# Side-chain replacements in a minibinder against a LytTR family regulator

Target, a LytTR family transcriptional regulator from Bacteroidales (possibly one domain of it): MNRNALKSPADVPVCRHTCDGIYIRHKDYFRKYLYSDLLWVKASGCYCDLYFRDKSRLTVAFPLAVVISRLPGDLFVRLHHSYVVSLYDIETFFGNTVRIAHQDFPIGPSYRAGFLARLNILSGGRPFFPDGSDDLATN

Starting minibinder, 74 residues: SNRLKKAINLLKEVLEEAYQKAIEKGEDFDEVFAKLLPERIKDELKKLTEDEKEIYQDELDRLYKEYKEKLKNN

The binder's second helix lay against target Gly45, Cys46, Tyr47, Phe62, Pro63, Val66 and Arg70. Its third helix met target Ala65, Val66, Ser69, Arg78, His81 and Tyr111. All structures and binding outcomes here were computed predictions, and none was measured experimentally.

Each trial was made on, and compared with, the best design so far, called the parent. Replaced residues always belonged to the binder.

## Trial 1: methionine in place of Gln57, phenylalanine in place of Tyr64

Gln57 rested on target His81, while Tyr64 covered target Ala65, Val66 and Ser69 and hydrogen-bonded to the serine. The pair was predicted to strengthen binding, and the variant became the parent. Both new residues kept the packing, although the hydrogen bond went with the hydroxyl. Less polar side chains may have been easier to bury, but neither replacement could be credited alone.

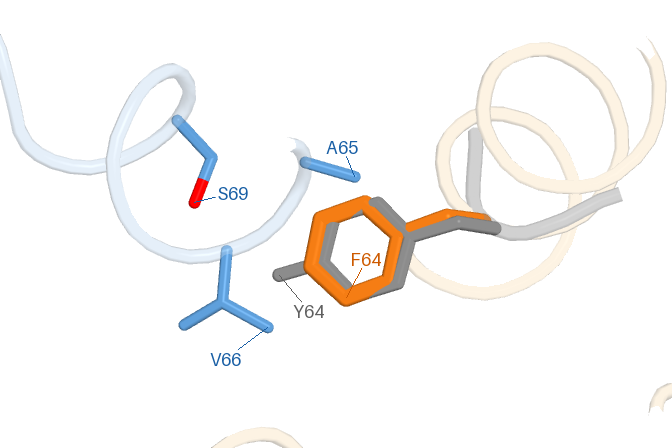
Phenylalanine (orange) in place of Tyr64 (gray), with target Ala65, Val66 and Ser69 (blue). Throughout, dashed lines are the polar contacts of just the one model drawn; only those that persist from model to model count as bonds in the text.

## Trial 2: phenylalanine in place of Leu45

Leu45 lay against target Gly45. With phenylalanine there, the design ranked worse. The ring reached only the same glycine, and binder Glu31 lost contact with target Phe62. Extra bulk against the target backbone may have shifted the helix.

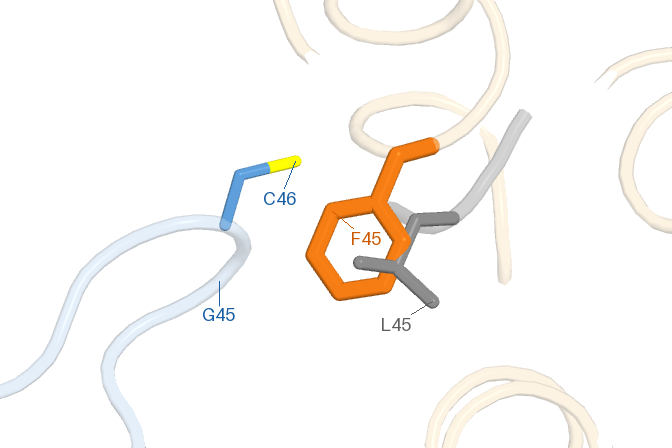
Phenylalanine in place of Leu45, with target Gly45 and Cys46.

## Trial 3: aspartate in place of Met57, threonine in place of Asp61

Met57 touched target His81, and Asp61 formed a salt bridge with target Arg78. The outcome was a large predicted loss. Asp57 only grazed the target, Thr61 met Arg78 through packing and a hydrogen bond, and binder Leu37 left target Pro63. Losing the charge pair, the histidine packing or both probably accounted for the drop.

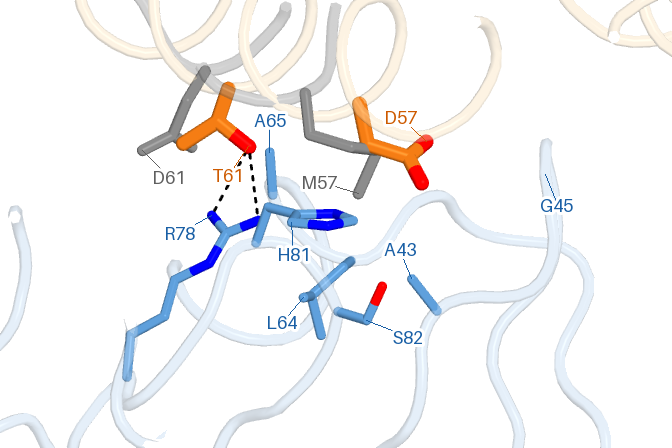
Aspartate in place of Met57 and threonine in place of Asp61, with target residues including Gly45, Arg78, His81 and Ser82.

## Trial 4: tyrosine in place of Asp28, methionine in place of Ile41

Asp28, in a loop, made a salt bridge with target Arg70, and Ile41 scarcely reached target Cys46. This variant was expected to be a weaker binder. Tyr28 only brushed the arginine, and Met41 remained marginal, suggesting that a charge pair had been given up for no new packing.

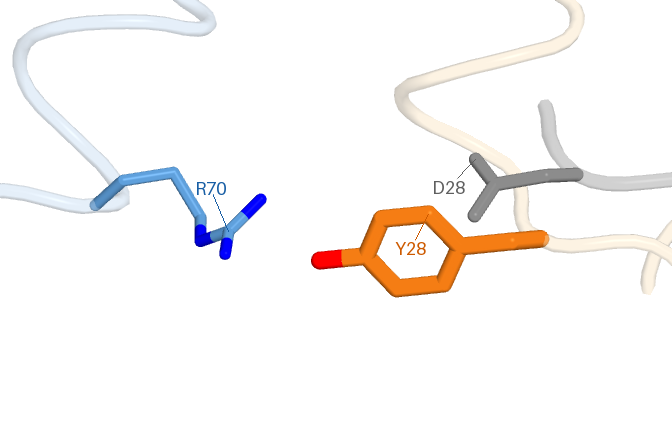
Tyrosine in place of Asp28, with target Arg70.

## Trial 5: isoleucine in place of Pro38

In the parent, Pro38 of the second helix contacted target Cys46. The replacement was expected to enhance affinity and was carried forward. Ile38 engaged both Cys46 and Tyr47 of the target, although binder Leu37 no longer met Cys46. The larger hydrophobic side chain probably covered this patch better, and restoring the backbone NH that proline lacks may have steadied the helix.

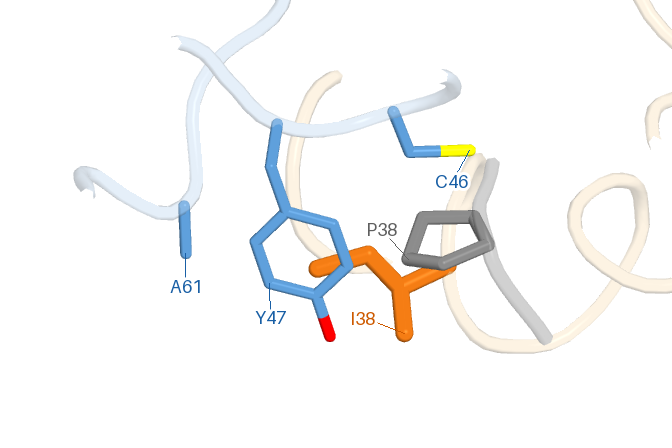
Isoleucine in place of Pro38, with target Cys46, Tyr47 and Ala61.

## Trial 6: tyrosine in place of Lys72

Lys72, near the binder's C terminus, had no lasting target contact. Predicted binding was essentially unchanged, so lysine stayed. The tyrosine only skimmed target Arg3 and probably lay too far from the site to matter.

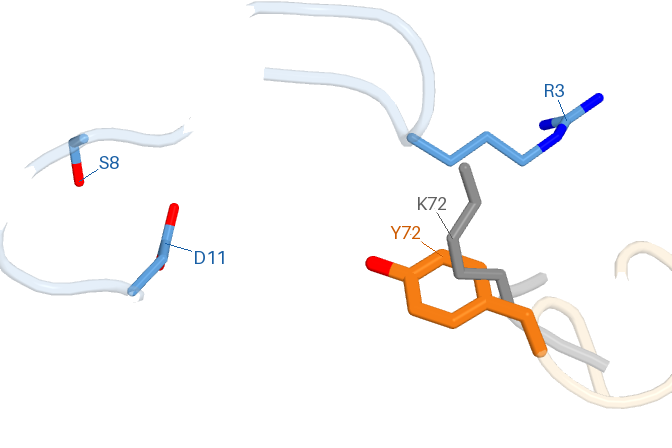
Tyrosine in place of Lys72, with target Arg3, Ser8 and Asp11.

## Trial 7: phenylalanine in place of Leu60

Leu60, in the third helix, made slight contact with target Ala65. Phenylalanine was predicted to weaken binding. The ring settled on target Pro63 and Ala65, and binder Asp30 and Lys42 gained packing on target Arg70 and Tyr47, respectively. However, binder Glu54, Asp58 and Phe64 lost their respective contacts with target His81, Tyr111 and Ser69. The rigid ring may have wedged the third helix out of position.

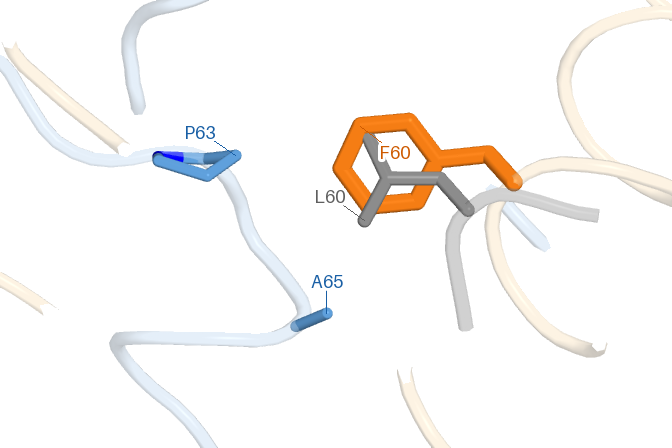
Phenylalanine in place of Leu60, with target Pro63 and Ala65.

## Trial 8: isoleucine in place of Glu31

Glu31 leaned on target Phe62. The variant ranked level with the parent and was not kept. Isoleucine touched the same ring, so the aliphatic part of glutamate may already have supplied the packing available there.

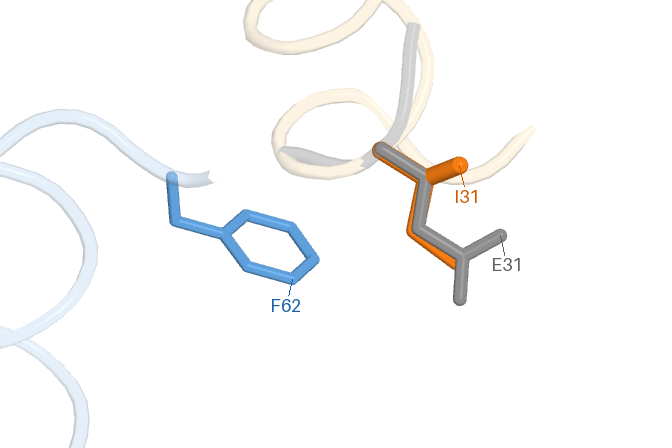
Isoleucine in place of Glu31, with target Phe62.

## Trial 9: leucine in place of Ala34, valine in place of Phe64

Ala34 sat against target Phe62, and Phe64 spanned target Ala65, Val66 and Ser69. The design ranked far worse. It could not be placed reliably on the target, leaving no contacts to interpret. Crowding at position 34 and lost coverage at position 64 were both plausible causes.

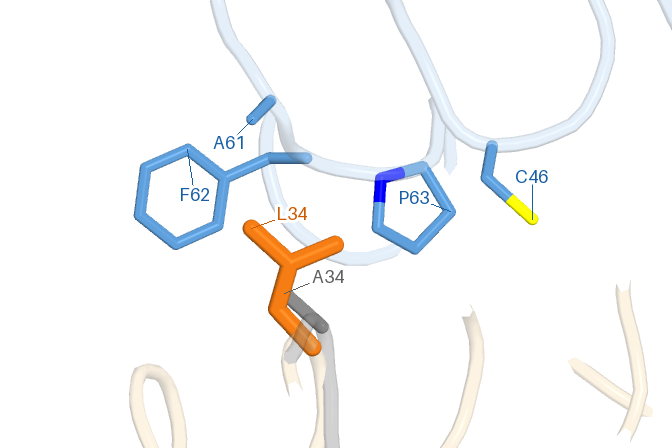
Leucine in place of Ala34, with target Cys46, Ala61, Phe62 and Pro63.

## Trial 10: valine in place of Phe64, histidine in place of Lys72

Phe64 lay across the target helix bearing Ala65, Val66 and Ser69, whereas Lys72 had no regular partner. The pair was expected to reduce affinity sharply. Val64 retained only Ala65, and new contacts from binder Leu60 to target Ala65 and binder Lys68 to target Ser69 did not compensate. Because His72 stayed off the interface, loss of the large ring was the likelier cause, although it was not tested alone.

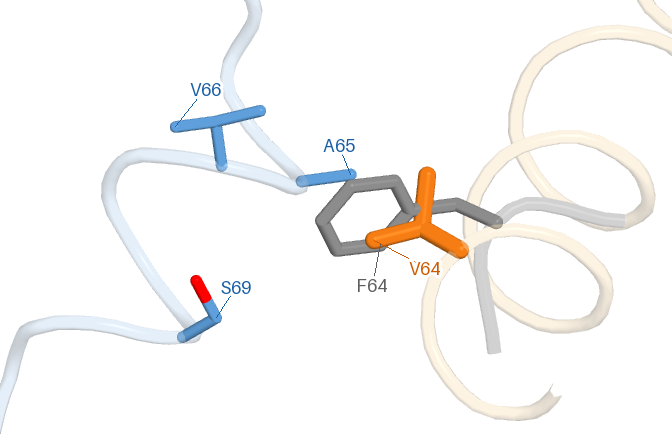
Valine in place of Phe64, with target Ala65, Val66 and Ser69.

## Trial 11: leucine in place of Glu54

Glu54 touched target His81. Leucine brought neither a predicted gain nor a loss, and the parent stood. The histidine contact persisted, binder Lys42 reached target Tyr47, and binder Asp58 lost its hydrogen bond to target Tyr111. Negative charge thus appeared unnecessary at position 54.

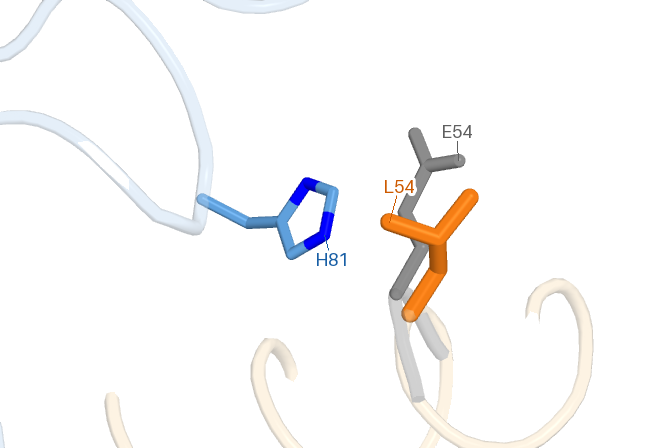
Leucine in place of Glu54, with target His81.

## Trial 12: tyrosine in place of Asp30, valine in place of Ala34

Asp30 contacted target Val66 and paired with the charge of target Arg70, while Ala34 faced target Phe62. The variant was expected to be a much weaker binder, and its position on the target was uncertain. Removing the acid may have been costly, as may forcing branched valine, a poorer helix former, into alanine's space. The two effects could not be separated.

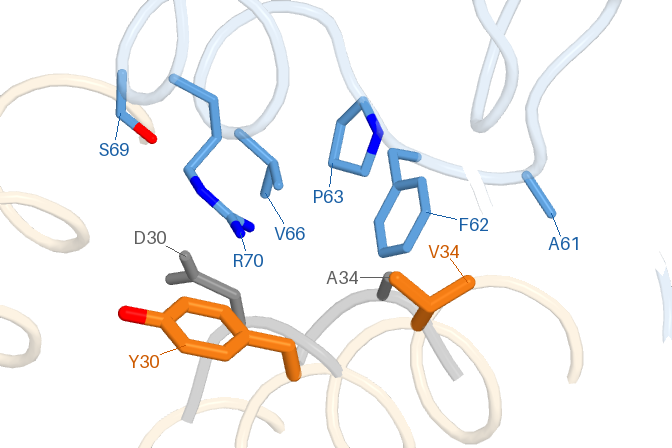
Tyrosine in place of Asp30 and valine in place of Ala34, with target residues including Phe62, Val66 and Arg70.

## Trial 13: threonine in place of Met57, tyrosine in place of Phe64

Met57 lay on target His81, and Phe64 on target Ala65, Val66 and Ser69. The design ranked about the same and was not adopted. Both positions kept their packing and Tyr64 regained the hydrogen bond to Ser69, while binder Glu54 and Asp58 parted from target His81 and Tyr111, respectively. Either ring seemed acceptable at position 64, though opposing effects of the two replacements could have cancelled.

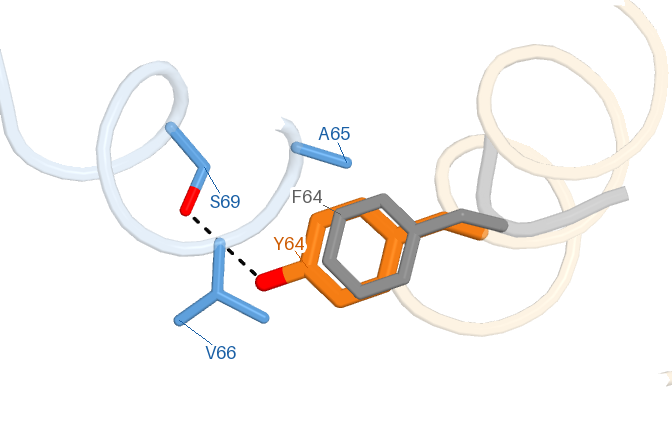
Tyrosine in place of Phe64, with target Ala65, Val66 and Ser69.

## Trial 14: aspartate in place of Leu60

Leu60 only just reached target Ala65. Aspartate was predicted to weaken binding greatly, and no dependable complex emerged. That slight contact could not explain so large an effect. Leucine may have supported the binder's own fold, or a charge may have been costly to bury beside a nonpolar surface.

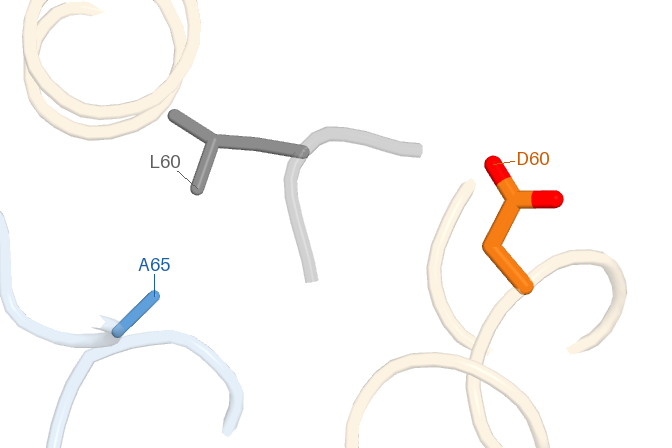
Aspartate in place of Leu60, overlaid on the parent's pose, with target Ala65.

## Trial 15: serine in place of Asp58

Asp58 hydrogen-bonded to target Tyr111. Expected affinity hardly moved, and aspartate was retained. Serine made no persistent target contact, which suggested that the bond was worth little, perhaps because water could substitute for it.

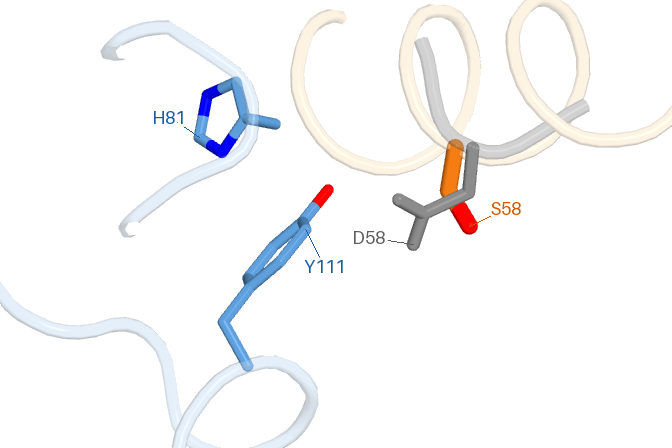
Serine in place of Asp58, with target His81 and Tyr111.

## Trial 16: tyrosine in place of Leu37, aspartate in place of Ile38

Leu37 rested on target Pro63, and Ile38 on target Cys46 and Tyr47. A large predicted loss followed. Tyr37 reached both Cys46 and Pro63, but Asp38 nearly let go of its patch. Binder Lys68 also approached the like charge of target Arg70, and binder Asp58 lost its bond to target Tyr111. A short acid on a hydrophobic patch was a likely cause, though the tyrosine may have contributed.

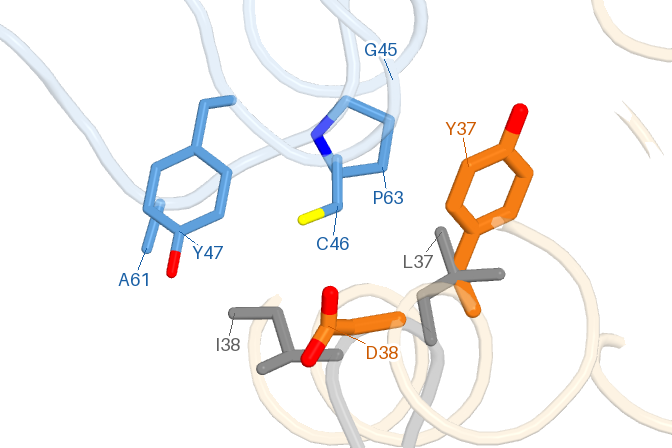
Tyrosine in place of Leu37 and aspartate in place of Ile38, with target residues including Cys46, Tyr47 and Pro63.

## Trial 17: methionine in place of Leu60

Leu60 lightly touched target Ala65. With methionine the design ranked alongside the parent, which was kept. Met60 contacted target Pro63 and Ala65, as phenylalanine had. Its flexible chain probably fitted more easily than the ring, yet the added contact brought no predicted gain.

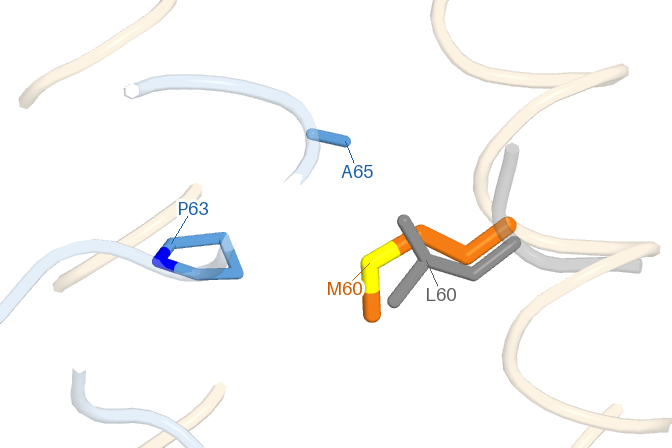
Methionine in place of Leu60, with target Pro63 and Ala65.

## The final design and what the predictions favored

Best design, from trial 5: SNRLKKAINLLKEVLEEAYQKAIEKGEDFDEVFAKLLIERIKDELKKLTEDEKEIYMDELDRLFKEYKEKLKNN

It carried isoleucine in place of Pro38, methionine in place of Gln57 and phenylalanine in place of Tyr64. It ranked far better than the starting design, and its interface was predicted with confidence.

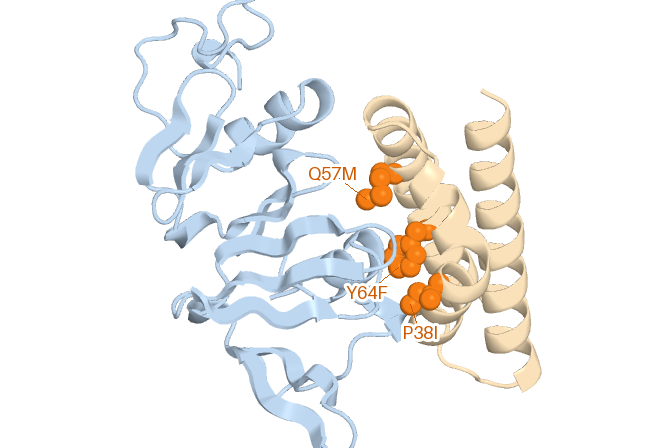
The final complex, with the target pale blue, the binder pale orange and side chains that differ from the start as orange spheres.

The predictions favored hydrophobic side chains sized to the surface: isoleucine at binder position 38 against target Cys46 and Tyr47, and an aromatic ring at 64 across target Ala65, Val66 and Ser69. Position 60 suited leucine or methionine, and 57 appeared to suit an uncharged residue resting on target His81. Paired replacements also suggested keeping alanine at 34 beside target Phe62, acids at 28 and 30 near target Arg70, and an acid at 61 near target Arg78. Binder Phe33 and Leu37 covered target Pro63, but neither was tested alone.

Binder positions 31, 54, 58 and 72 tolerated the single replacements tried, without benefit. The predictions disfavored phenylalanine at 45 or 60 and aspartate at 60, as well as every pair that put aspartate at 38 or 57, enlarged residue 34 or shrank residue 64 to valine.